Interviewer: The target is a STAS domain-containing protein from Planctomycetaceae, or possibly one domain of it: MTVQQGGILQVYHVGPLCVAGFGGRDILDTFSVKDIRDELLELVRDHDCETLALDLTGVKLIPSGMLGLLASMRDLDIEIHLYNPSDDIRDVLEITKLNQFMQLHDVEIPY

The starting binder is a nanobody: QWQLVESGGGLVQAGGSLRLSCTASGFTIDDLIVGWYRQTAGNEREWVAFIISPNSPNYADSVKGRFTISRDNAKNTVYLQMNSLKPEDTAVYYCAALGDDGYEGYRYHLYWGQGTPVTVSS

The two are predicted to dock like this:
């Protein structure tokens, strides 16, 4: 089930597992990190998510402030999963040790 | 030239306090992740804390409640206030800033300071 919220995120599923993405589009530089942050927090709060999975297919770079936001969600007891992160995203998470706060997967996403 | 410089390290007795500073030059930290890491000889760098804009701090469990990270954008500086210090806090403390080129460059830039040693004695 897909639930659209706020126009930036494409919501694929809601519940204890929330799955969202950007529809295979590389559009993150057209929106501020604050706007993306607000959409993510609203999604998590509105649906009592225990796990947030982000589909990063087609996304070459996540703004560094957003990586920090995702890592900080551990203070909310939310597990973060990243689907199909680029090599650059994977590398920076490993070097910064932010990968200890999220799980990375290479998967096929049924849209 | 992009540079981070740490200061404020030194020798302190257990139970004491130190304030570390990390000042950036050649770039602004306004929208970056800035974090503190620490390292003892023979070990990997351990994450201690980070702060993102506008003011969203996060801490490793081993320091939560004792350390406070803060940011002063007017001084282009991030601070780590370390209270109730223990001998196991002894390490070289490094500041790091993570930025990116946006979608024109599609690259992350990770800058490290040179480190400031902290020794906590019994």

Where is the site?

Designer: It is mostly helical, with hydrophobic target residues such as Leu67, Val92, Ile95 and Phe101 alongside charged Arg74, Asp88 and Asp91. Numbering is sequential along each chain, without an antibody scheme. The structures are predictions, and every binding outcome is inferred from them rather than measured.

Interviewer: The first nanobody candidate is p.Tyr103Arg/p.Tyr108Val. What happens?

Designer: Both sit in CDR3. Tyr103 touches target Asp26, Asp29 and Leu61, while Tyr108 covers a patch including Leu61, Leu67 and Val92 and hydrogen-bonds to the Ile62 backbone. The pair is predicted to be very harmful. No reliable pose emerges; valine may be too small for that patch.

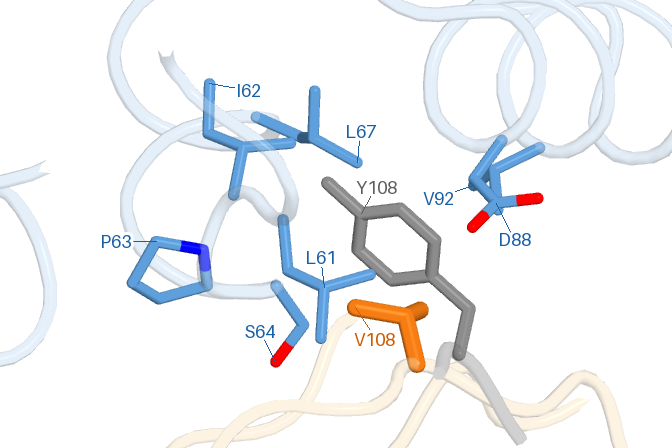
Binder p.Tyr108Val is shown with the old side chain gray, the new one orange, and target residues including Leu61, Ile62 and Val92 blue. Each close-up shows one of several predicted models, with close polar atoms joined by dashes; a bond that most other predictions lack is treated as absent in the text.

Interviewer: What about p.Ile33Gln/p.Tyr103Asn?

Designer: Ile33, in CDR1, rests on target Ser64, Leu67 and Gly68, and Tyr103 on the two aspartates. The predicted effect is negative. Gln33 only grazes the target, Asn103 has no lasting contact, and hydrogen bonds from CDR3 to target Ser64 disappear. These amides probably pack less well.

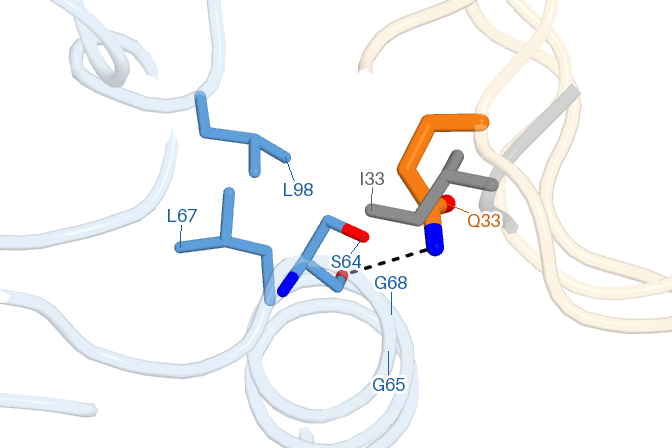
Binder p.Ile33Gln is shown with target Ser64, Leu67 and Gly68.

Interviewer: And p.Tyr103Trp/p.Tyr108Asn?

Designer: This replaces the tyrosines that hydrogen-bond to the target backbone at Leu61 and Ile62. The candidate is expected to be a weaker binder. Its placement is uncertain, but small, polar Asn108 seems ill suited to a largely hydrophobic patch.

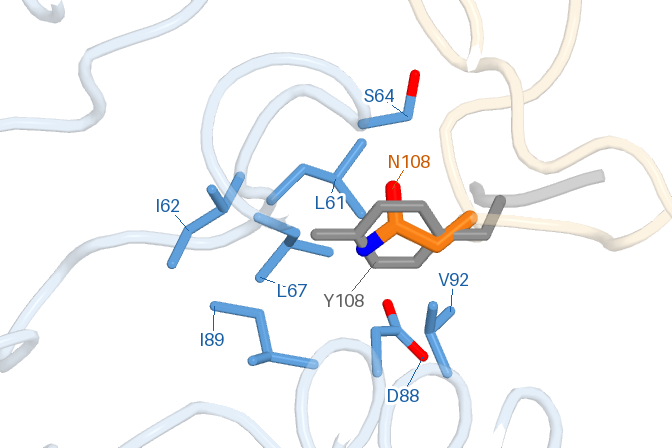
Binder p.Tyr108Asn appears with target Ile62, Leu67 and Val92.

Interviewer: How does p.Asn58Ile/p.Asp100Ala fare?

Designer: Asn58 in CDR2 hydrogen-bonds to target Arg74, and Asp100 in CDR3 to target Ser64. The predicted effect is strongly negative, with no trustworthy pose. Neither new side chain can make those bonds, and either loss could contribute.

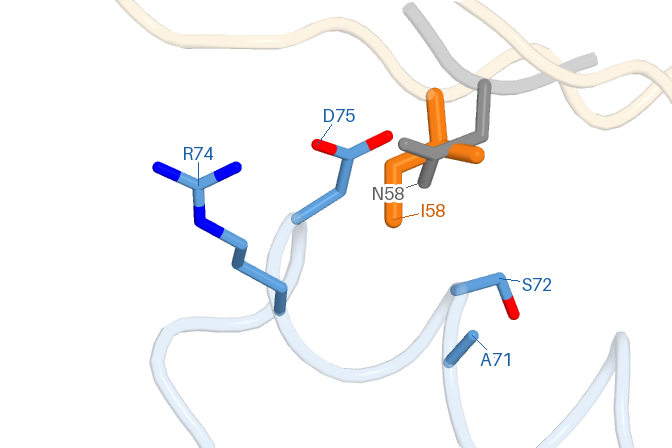
Binder p.Asn58Ile is drawn with target Ser72, Arg74 and Asp75.

Interviewer: What does p.Ile52Phe/p.Ser56Val do?

Designer: In CDR2, Ile52 lies against target Gly68 and Leu69, while Ser56 just brushes Ser72. The pair is predicted to be helpful and becomes the template, the design that subsequent substitutions build on. Phe52 reaches target Gly68, Ala71, Ser72, Leu98 and Phe101, and Val56 settles against Ser72. Broader nonpolar coverage of the helices probably helps.

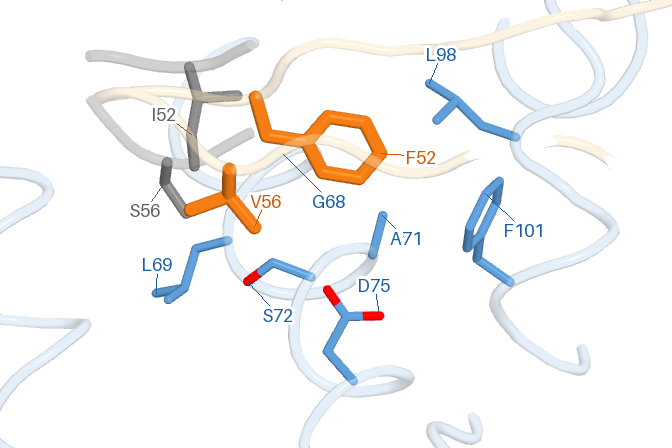
Binder p.Ile52Phe/p.Ser56Val is shown with target Gly68, Ala71, Ser72 and Phe101.

Interviewer: On that template, what about p.Val56Tyr/p.Tyr103Arg?

Designer: Val56 contacts target Ser72, and Tyr103 contacts Asp26 and Asp29. This is predicted to be harmful. Tyr56 keeps its partner, but Arg103 finds no stable one, and binder Tyr108 loses target Leu67 and Ile89. CDR3 may be less well seated.

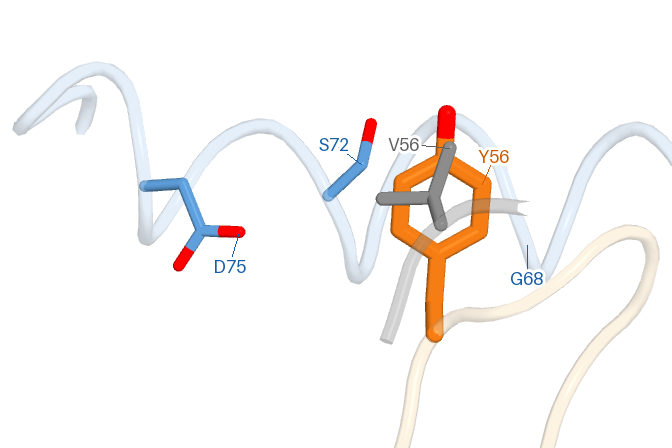
Binder p.Val56Tyr appears with target Gly68, Ser72 and Asp75.

Interviewer: And p.Asp31Lys/p.Tyr108Phe?

Designer: Asp31 in CDR1 skims target Gly65, while Tyr108 still holds its patch and the bond to Ile62. A much weaker binder is expected. Without a dependable pose, the cause is unclear: it could be the reversed charge, the missing hydroxyl or both.

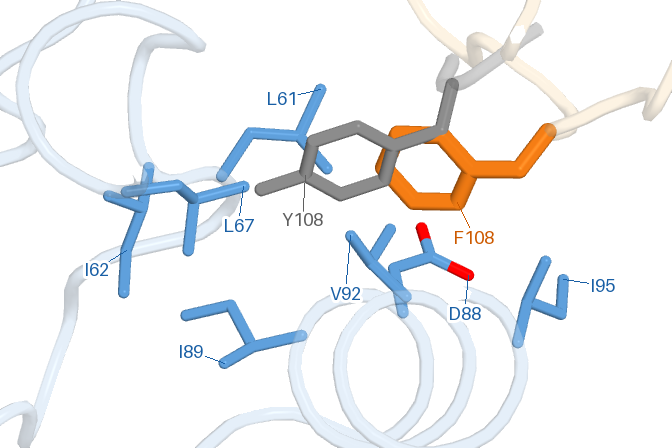
Binder p.Tyr108Phe is drawn with target Ile62, Asp88 and Val92.

Interviewer: What comes of p.Phe50Thr/p.Asn58Ile?

Designer: In CDR2, Phe50 leans on target Leu98 and Phe101; Asn58 now touches Phe101 and hydrogen-bonds to Asp75. The predicted effect is positive, and this becomes the template. The pose shifts: Thr50 hydrogen-bonds to the target's Thr96 backbone, Ile58 meets Phe101, and binder Tyr37 moves its hydrogen bond from Thr96 to Ile95. Removing the ring may let CDR2 reseat. Ile58 also appeared in a losing pair, so it is not unfavorable in every context.

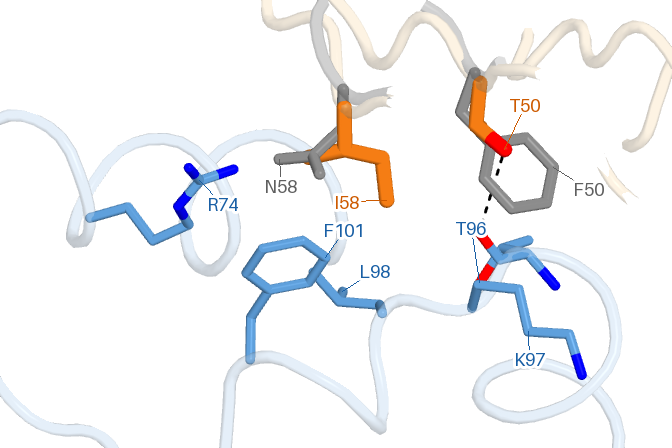
Binder p.Phe50Thr/p.Asn58Ile is shown with target Thr96, Leu98 and Phe101, the old binder overlaid on the new pose.

Interviewer: How about p.Val34Met/p.Thr50Asn?

Designer: Val34 in CDR1 has no consistent target contact, and Thr50 bonds to the target's Thr96 backbone. The pair is predicted to be harmful. Asn50 keeps that bond and Met34 stays out of contact, so the contacts don't explain the result.

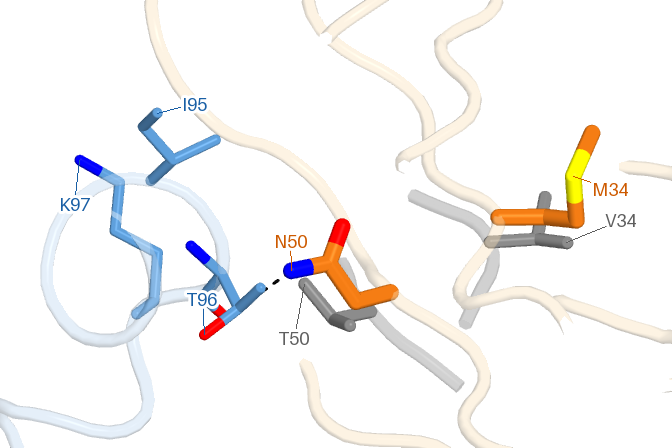
Binder p.Val34Met/p.Thr50Asn appears with target Ile95, Thr96 and Lys97.

Interviewer: And p.Leu98Glu/p.Tyr103Phe?

Designer: The binder's Leu98, in CDR3, touches target Val92, while Tyr103 no longer has a regular partner. The predicted effect is strongly negative. No pose is convincing, though placing a charge against hydrophobic surface is plausibly costly.

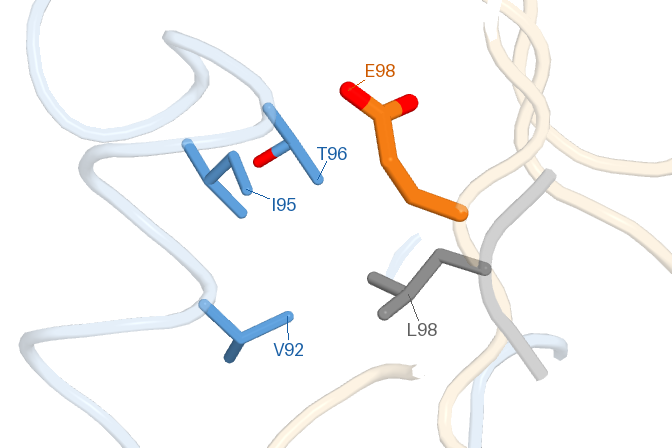
Binder p.Leu98Glu is drawn with target Val92, Ile95 and Thr96.

Interviewer: What happens with p.Val56Leu/p.Tyr108Leu?

Designer: Val56 sits on target Ala71 and Ser72, and Tyr108 on Leu61, Ile62 and Val92. This is expected to be a weaker binder. Leu56 retains only Ser72. Leu108 still nestles into the patch but lacks the hydrogen bond to Ile62, suggesting that hydrophobicity alone may not replace tyrosine.

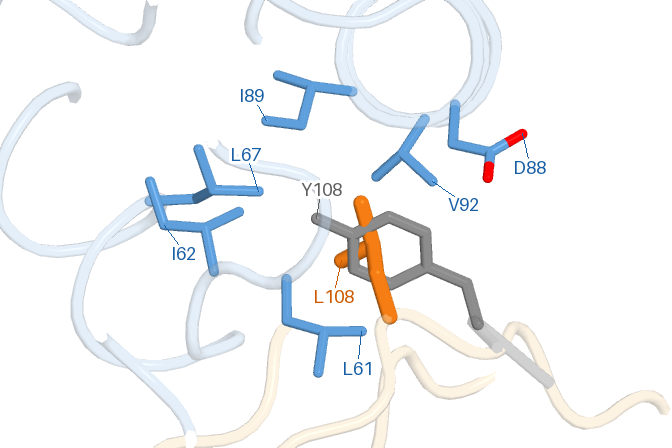
Binder p.Tyr108Leu is shown with target Ile62, Ile89 and Val92.

Interviewer: What about p.Gly99Ile/p.Tyr106Arg?

Designer: In CDR3, Gly99 makes no sustained contact, and Tyr106 rests on target Asp29 and Leu61. The pair is predicted to be helpful and joins the template. Arg106 forms a salt bridge with target Asp91, while Ile99 remains unengaged. Elsewhere, binder Trp47 gains target Gln100, Ile58 gains Arg74, and binder Leu98 trades Val92 for Ile95. Charge pairing is a likely reason, though Ile99 could also stiffen the loop.

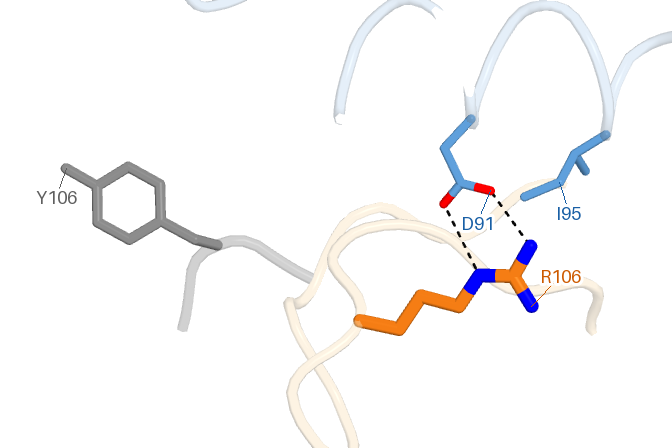
Binder p.Tyr106Arg appears with target Asp91 and Ile95, the old binder overlaid on the new pose.

Interviewer: How does p.Asp31Gln/p.Pro57Val compare?

Designer: Asp31 grazes target Ser64, and the backbone of Pro57 in CDR2 hydrogen-bonds to target Arg74. The change is predicted to be very harmful. Gln31 remains marginal, Val57 loses the bond, and the packing just gained by binder Trp47, Ile58 and Leu98 disappears. Proline may hold CDR2 in a useful shape.

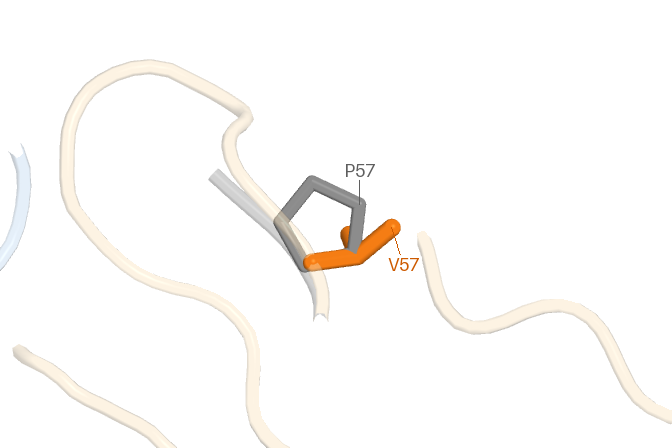
Binder p.Pro57Val is shown with no target residue near enough to draw.

Interviewer: And p.Val56Tyr/p.Tyr108Thr?

Designer: Val56 meets target Ala71 and Ser72, and Tyr108 now lies on Asp88 and Val92. The candidate is expected to be a much weaker binder. Tyr56 contacts target Gly68 instead, and Thr108 scarcely reaches Ile95. One may be too bulky and the other too short.

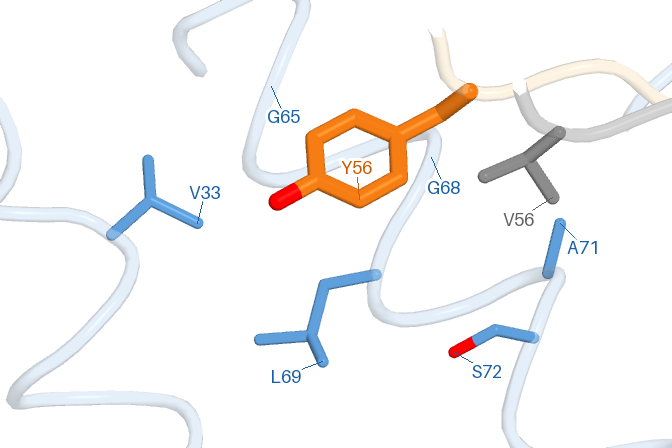
Binder p.Val56Tyr is drawn with target Gly68, Ala71 and Ser72.

Interviewer: What does p.Thr50Asp/p.Tyr59Lys do?

Designer: Thr50 bonds to the target's Thr96 backbone, and Tyr59, also in CDR2, brushes Phe101. The predicted effect is negative. Asp50 touches Thr96 without the bond, Lys59 stays peripheral, and binder Trp47 loses Gln100. Charged aspartate cannot donate a hydrogen bond as threonine can, which may matter here.

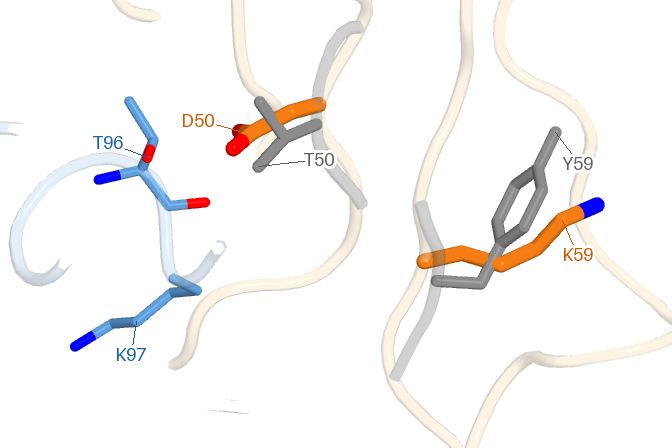
Binder p.Thr50Asp/p.Tyr59Lys appears with target Thr96 and Lys97.

Interviewer: And p.Asp31His/p.Tyr108Gly?

Designer: Asp31 skims target Ser64, while Tyr108 covers Asp88 and Val92. This is predicted to be very harmful. His31 still only skims Ser64, Gly108 hardly meets target Ile95, and binder Ile58 loses Arg74. Removing the ring probably leaves the patch uncovered.

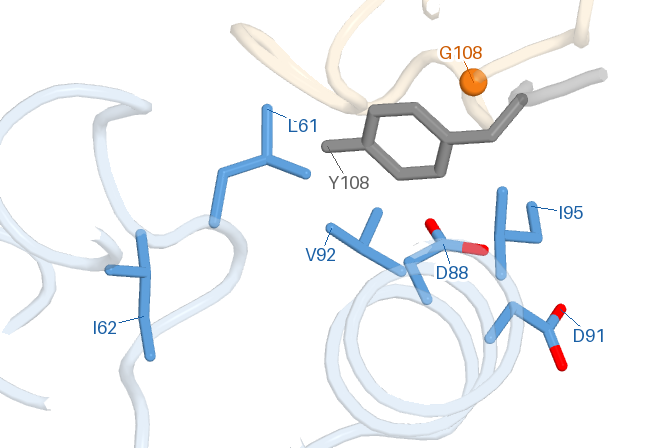
Binder p.Tyr108Gly is shown with target Asp88, Val92 and Ile95.

Interviewer: Which design comes out best overall?

Designer: The template carrying p.Phe50Thr/p.Ile52Phe/p.Ser56Val/p.Asn58Ile/p.Gly99Ile/p.Tyr106Arg. It is expected to be a much stronger binder than the starting nanobody, and its interface is confidently modelled.

Its sequence is: QWQLVESGGGLVQAGGSLRLSCTASGFTIDDLIVGWYRQTAGNEREWVATIFSPNVPIYADSVKGRFTISRDNAKNTVYLQMNSLKPEDTAVYYCAALIDDGYEGRRYHLYWGQGTPVTVSS

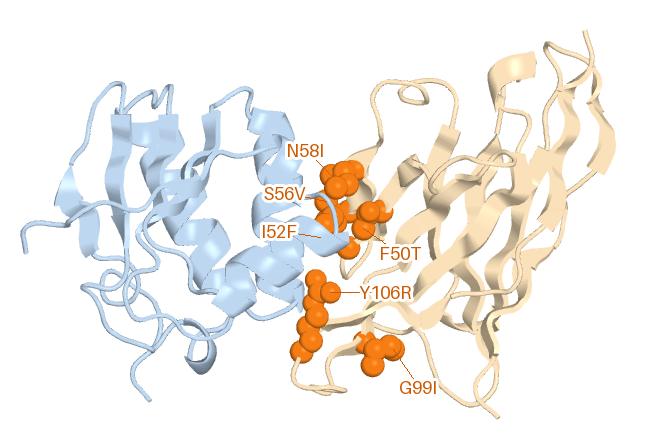
The final complex shows the target in pale blue and the binder in pale orange, with side chains that differ from the start as orange spheres.

Interviewer: So what does this target want from a binder?

Designer: The substitutions come in pairs, so individual preferences are inferences. In CDR2, the predictions favor nonpolar coverage of the helices: aromatic Phe52 over target Leu67, Gly68, Ala71 and Leu98, compact Val56 against Ala71 and Ser72, and Ile58 against Phe101, which framework Trp47 also touches. Small, polar Thr50 and the Pro57 backbone add hydrogen bonds to target Thr96 and Arg74, respectively.

In CDR3, they favor positive Arg106 opposite target Asp91, binder Leu98 and Leu110 against target Ile95, and Tyr108 over target Asp88 and Val92. Every candidate replacing that tyrosine is expected to be weaker, even with phenylalanine. The predictions also caution against a charge at binder position 98, larger side chains at 56, asparagine or aspartate at 50, and losing the proline at 57.